Designing a minibinder against VapC ribonuclease Mb0625

The target is the VapC ribonuclease Mb0625 from Mycobacterium bovis. Its site is a mostly helical surface where nonpolar side chains lie among charged ones, many of them acidic.

Target sequence: MIVDTSAIIAILRDEDDAAAYADALANADVRRLSAASYLECGIVLDSQRDPVISRALDELIEEAEFVVEPVTERQARLARAAYADFGRGSGHPAGLNFGDCLSYALAIDRREPLLWKGNDFGHTGVQRALDRR

Starting binder, 74 residues: MELTIKDVVKRAKELFEEIVKNGYSIEEADELYKELYEKIEKEAAGQKNSAAVLLMAEIAAKKYRKIYIEILKQ

The predicted pose of the binder on its target:
Amino acid sequence: MIVDTSAIIAILRDEDDAAAYADALANADVRRLSAASYLECGIVLDSQRDPVISRALDELIEEAEFVVEPVTERQARLARAAYADFGRGSGHPAGLNFGDCLSYALAIDRREPLLWKGNDFGHTGVQRALDRR
Amino acid sequence: MELTIKDVVKRAKELFEEIVKNGYSIEEADELYKELYEKIEKEAAGQKNSAAVLLMAEIAAKKYRKIYIEILKQ
């Protein structure tokens, strides 16, 4: 299972739908996170200046044994193609940003479902992890 | 004061060690982890990180259940 930044933030901010993402993560055999998504999580959560939430990110990654995947050249090529097809400014309703394209690329590269919050990735045809439940 | 992810991991590991030591059945182990989850849920209620600690409680229980099943097969 590939985990997008949006799902991790939903859990760590205790958003209304956090329980659904948490349950999906708990049932996964393997939890993979792009190194780019890890950085994005850190930037977003650390901007809150709340040490409880910032520490919880690192503890979750470590203790839940997330596999932090490097961004490879193959993934960068996949992400570039995804941005051309689905990116912000392409006219496509997905409107993927930089980080979204790297989560998508990792999911395509690994041939694993993606866990995300919101509507963006749903327009890309990527396999959704919540649907597998 | 607030319950942390590491606190949950420590409790789950301590419970696993107790389960192995006492030779509980898998059904008894499942009940003990359910009780632990319920205690954590009550203690974490209202915490900013409550969803994260509950996620970790569930992950740890599933991890130790898999390990215990392998122990029982020996």

The binder meets the site through its first and third helices and the loop before the third. Nothing here is measured in a lab: the structures are predicted, and each effect is judged by how a model rates the interface. Each candidate mutates the parent, the best binder so far, and replaces it only by scoring above it.

What does changing glutamate 58 to lysine do? Predicted binding is greatly reduced. In the parent's third helix, Glu58 rests against target Ala26, close to the like-charged Asp23. Lysine might seem a better match, but the model cannot place this candidate reliably, so no contacts explain the loss.

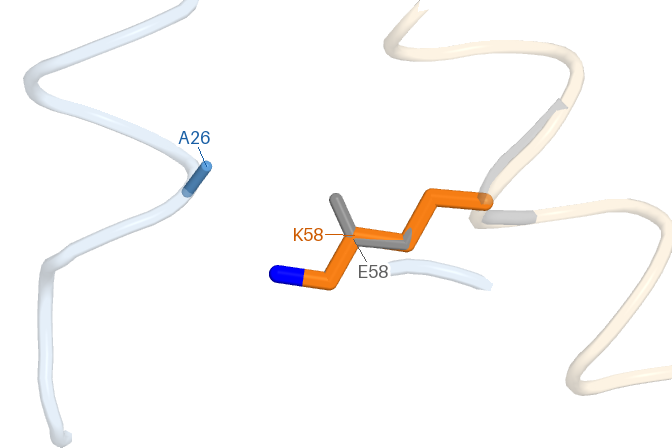
Glutamate 58 to lysine near target Ala26, with the old binder overlaid on the new pose, the old side chain gray, the new one orange and the target blue. Here and below, any dashes link polar atoms that lie close in one sampled model; the text follows the consensus of the predictions, so the two can differ.

How about isoleucine 5 to lysine with lysine 62 to aspartate? This candidate scores far below the parent. In the first helix, binder Ile5 lies against target Ala56, Glu59, Leu60 and Glu63, while binder Lys62 hydrogen bonds to target Asn27. The new pose is uncertain. Burying a charge or adding acid near an acidic surface could each be responsible.

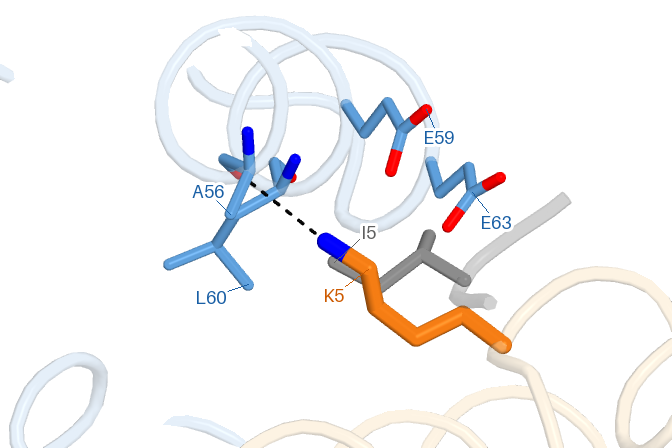
Isoleucine 5 to lysine, with target Ala56, Glu59, Leu60 and Glu63.

What follows from alanine 52 to phenylalanine and lysine 62 to isoleucine? Predicted binding is reduced. Binder Ala52 only grazes the target, whereas phenylalanine reaches target Leu12, Ala56, Glu59 and Leu60. Binder Ile62 loses the hydrogen bond to target Asn27, and the first helix sheds some packing. The ring may crowd that helix, though the mutations are not tested separately.

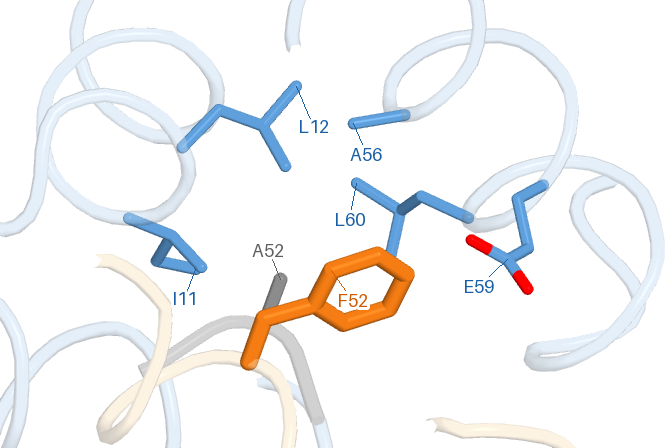
Alanine 52 to phenylalanine, with target Ile11, Leu12, Ala56, Glu59 and Leu60.

Does leucine 32 to lysine with isoleucine 59 to leucine matter? Predicted binding is essentially unchanged. Binder position 32, in the second helix, has no lasting target contact either way. Binder Leu59 touches target Ala26, Arg31 and Ala64 as isoleucine does, suggesting that either nonpolar shape fits.

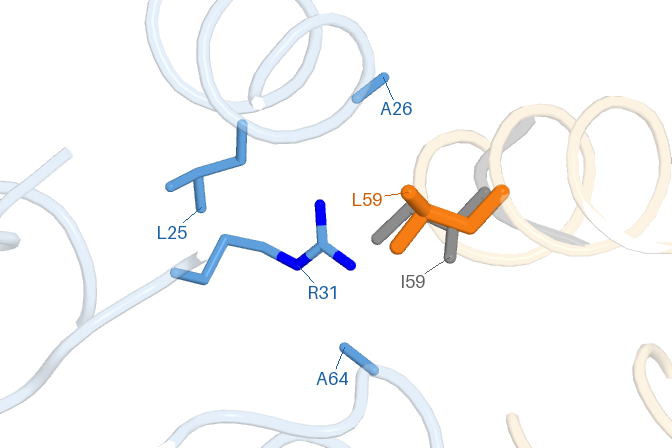
Isoleucine 59 to leucine, with target Leu25, Ala26, Arg31 and Ala64.

How does threonine 4 to tyrosine fare? It scores above the parent and replaces it. Just before the first helix, binder Thr4 only brushes target Glu59, while tyrosine lies against target Arg55. An aromatic ring offers arginine a broad surface, which may outweigh the lost hydrogen bond between binder Ser50 and target Asp14.

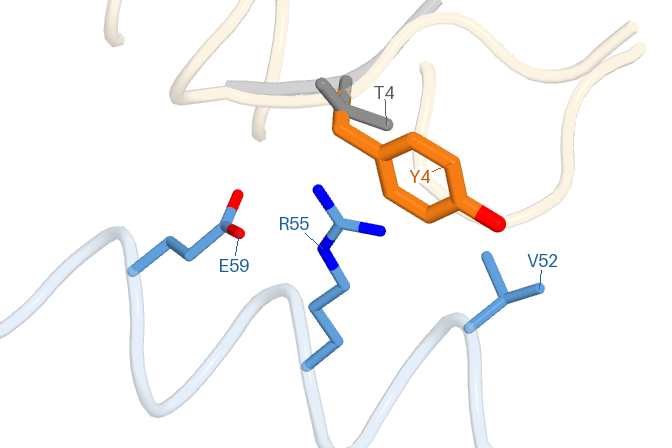
Threonine 4 to tyrosine, with target Val52, Arg55 and Glu59.

What about isoleucine 5 to methionine with alanine 51 to phenylalanine? The candidate scores about level with the parent. Binder Met5 keeps isoleucine's contacts, and Phe51 in the third helix extends to target Ala18, Ala19 and Ala22. Binder Lys6, however, loses its hold on target Glu59 and Glu62, so gains and losses may cancel.

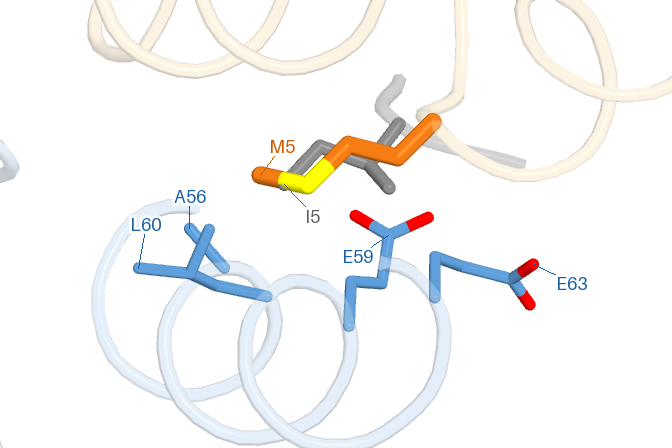
Isoleucine 5 to methionine, with target Ala56, Glu59, Leu60 and Glu63.

What comes of isoleucine 5 to valine and valine 9 to alanine? Predicted binding is improved, and both mutations carry forward. These smaller first-helix residues keep the same target partners, including Glu63, while binder Ile59 regains target Ala64. Less bulk may let the helices settle more comfortably onto the site.

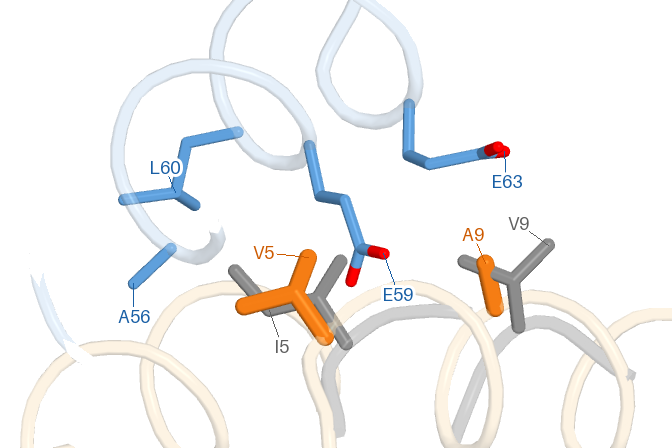
Isoleucine 5 to valine and valine 9 to alanine, with target Ala56, Glu59, Leu60 and Glu63.

What is the effect of tyrosine 4 to aspartate? Predicted binding is about the same, so tyrosine stays. Aspartate gives up the packing against target Arg55 and sits near the like-charged Glu59. New contacts elsewhere, including a hydrogen bond from binder Lys66 to the backbone of target Asn27, may compensate.

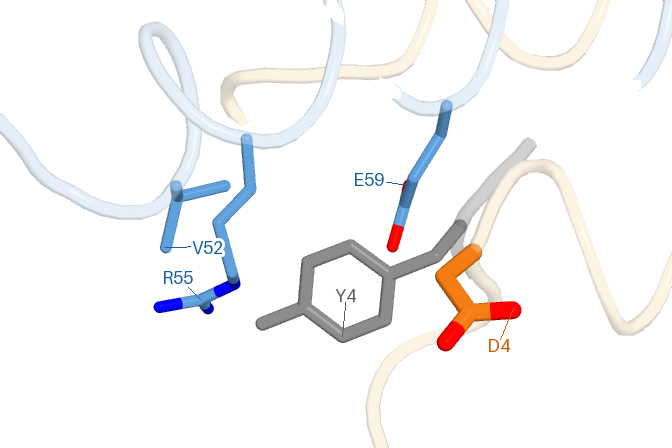
Tyrosine 4 to aspartate, with target Val52, Arg55 and Glu59.

How do leucine 55 to isoleucine and methionine 56 to tryptophan fare together? The candidate is predicted to bind far worse. In the parent's third helix, Leu55 meets target Ile11, Ala22, Leu25 and Leu60, and binder Met56 meets target Glu63 and Ala64. No dependable pose emerges after the change. Tryptophan's bulk or isoleucine's branching near the backbone may fit poorly.

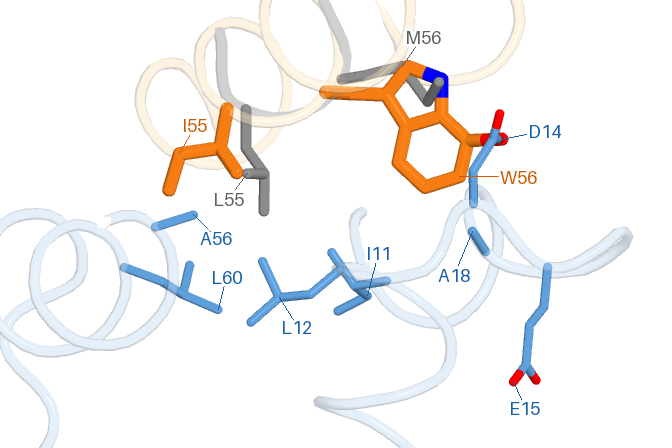
Leucine 55 to isoleucine and methionine 56 to tryptophan, with the old binder overlaid on the new pose and target residues including Ile11, Leu12, Ala56 and Leu60.

What about tyrosine 4 to threonine with methionine 56 to isoleucine? It scores below the parent. Binder Thr4 loses target Arg55, while binder Ile56 still touches target Glu63 and Ala64. The backbone hydrogen bond from binder Val5 to target Glu59 also disappears. The start of the first helix may be held more loosely, but either mutation could contribute.

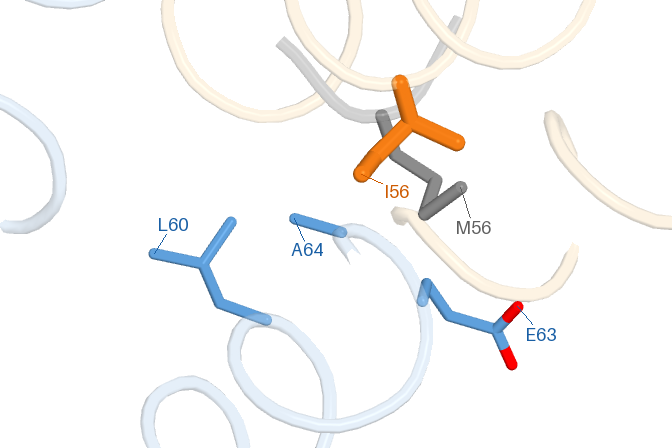
Methionine 56 to isoleucine, with target Leu60, Glu63 and Ala64.

What does valine 5 to isoleucine do alone? Predicted binding is reduced. Its own contacts are the same, but binder Asn49, Ala51 and Lys62 lose packing against target Val52, Ile11 and Asn27, respectively. This reversal shows that the model prefers valine alongside binder Ala9, perhaps because extra bulk shifts the whole binder.

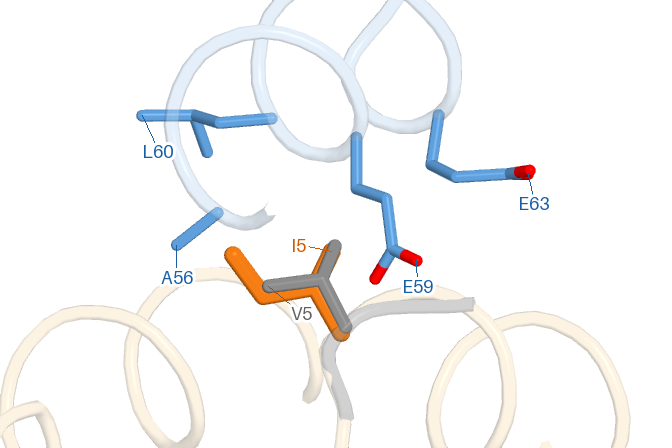
Valine 5 to isoleucine, with target Ala56, Glu59, Leu60 and Glu63.

What happens with tyrosine 4 to threonine and glutamate 58 to lysine? Predicted binding is roughly unchanged. Binder Thr4 only skims target Arg55, while binder Lys58 replaces a like-charge pairing with a salt bridge to target Asp23. These effects may offset each other. The earlier collapse with Lys58 therefore seems to depend on the surrounding sequence.

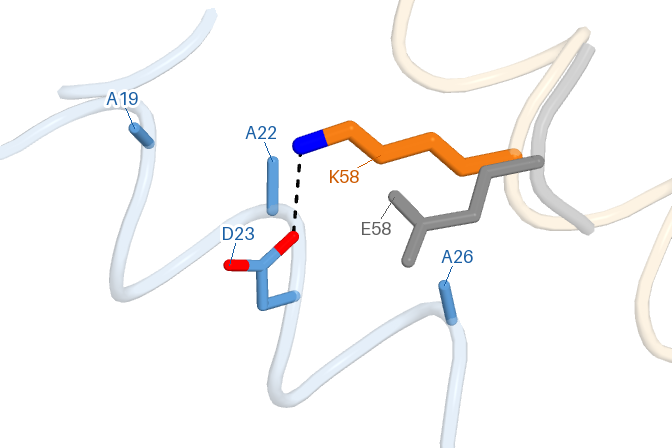
Glutamate 58 to lysine, with target Ala19, Ala22, Asp23 and Ala26.

How about lysine 48 to arginine with leucine 55 to alanine? This candidate scores far above the parent and takes its place. In the binder's loop, Arg48 keeps the salt bridge to target Asp50 and adds packing there. Binder Ala55 retains only target Ala22, but binder Glu58 and Ile59 now press against target Asp23 and Leu25, respectively. A smaller side chain may let the third helix sit closer, though neither mutation can be credited alone.

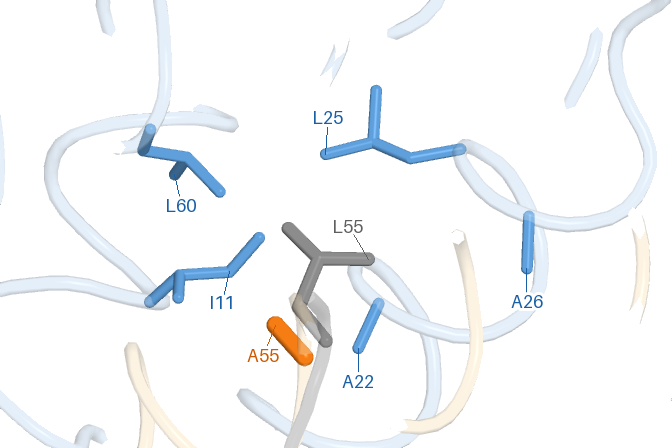
Leucine 55 to alanine, with target Ile11, Ala22, Leu25, Ala26 and Leu60.

What follows from arginine 48 to glutamate and isoleucine 59 to glutamate? Predicted binding is sharply reduced, and the model finds no convincing placement. Binder Glu48 would plausibly repel target Asp50, arginine's salt-bridge partner. Binder Glu59 would put a charge where isoleucine covers the target's nonpolar Leu25, Ala26 and Ala64.

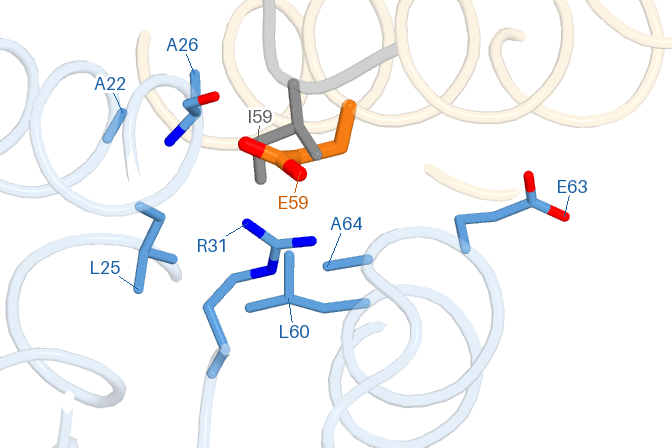
Isoleucine 59 to glutamate, with target residues including Leu25, Ala26, Arg31 and Ala64.

How does tyrosine 4 to aspartate fare in this parent? It scores slightly below. Aspartate trades packing against target Arg55 for a salt bridge, but again lies near target Glu59, and binder Glu2 loses target Val52. Repulsion and lost packing may just outweigh the new attraction.

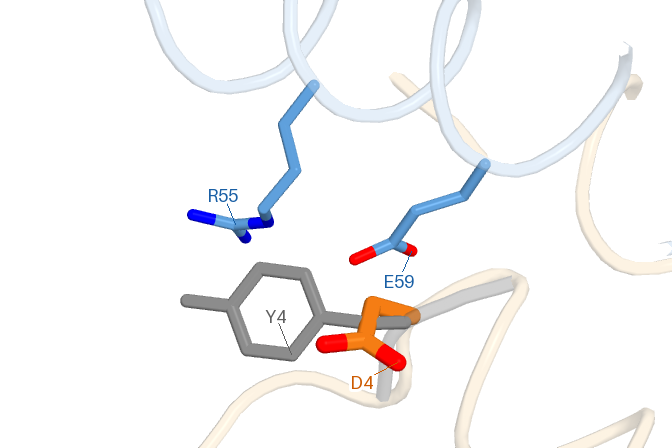
Tyrosine 4 to aspartate, with target Arg55 and Glu59.

The best design overall combines threonine 4 to tyrosine, isoleucine 5 to valine, valine 9 to alanine, lysine 48 to arginine and leucine 55 to alanine. It is predicted to bind far better than the start, with a confidently modelled interface.

Final sequence: MELYVKDVAKRAKELFEEIVKNGYSIEEADELYKELYEKIEKEAAGQRNSAAVLAMAEIAAKKYRKIYIEILKQ

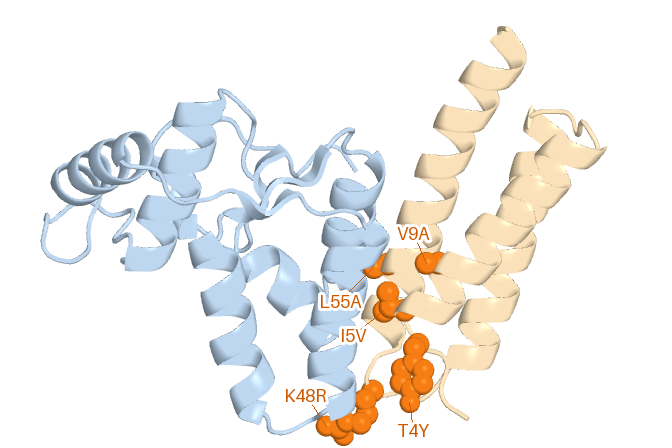
The final complex, with the target pale blue, the binder pale orange and side chains that differ from the start as orange spheres.

What does this target want from a binder? Around the first helix, the predictions favor binder Tyr4 against target Arg55, with aspartate close behind, and compact Val5 and Ala9 beside target Glu63. They favor binder Arg48 at target Asp50 together with a small Ala55 facing target Ala22, a benefit shown only for the pair. Along the third helix, the favored design keeps Met56 and a nonpolar residue at 59, while its Lys62, Lys63 and Lys66 pair with target Asp23, Glu65 and Asp29, respectively.

The predictions argue against charge at binder positions 5 and 59, acid at 48 and 62, and large rings at 52 and 56, although each warning comes from paired mutations. Lysine at binder position 58 is risky, depending on context. Overall, they favor modest nonpolar side chains in the middle of the interface and positive charges around its acidic edge.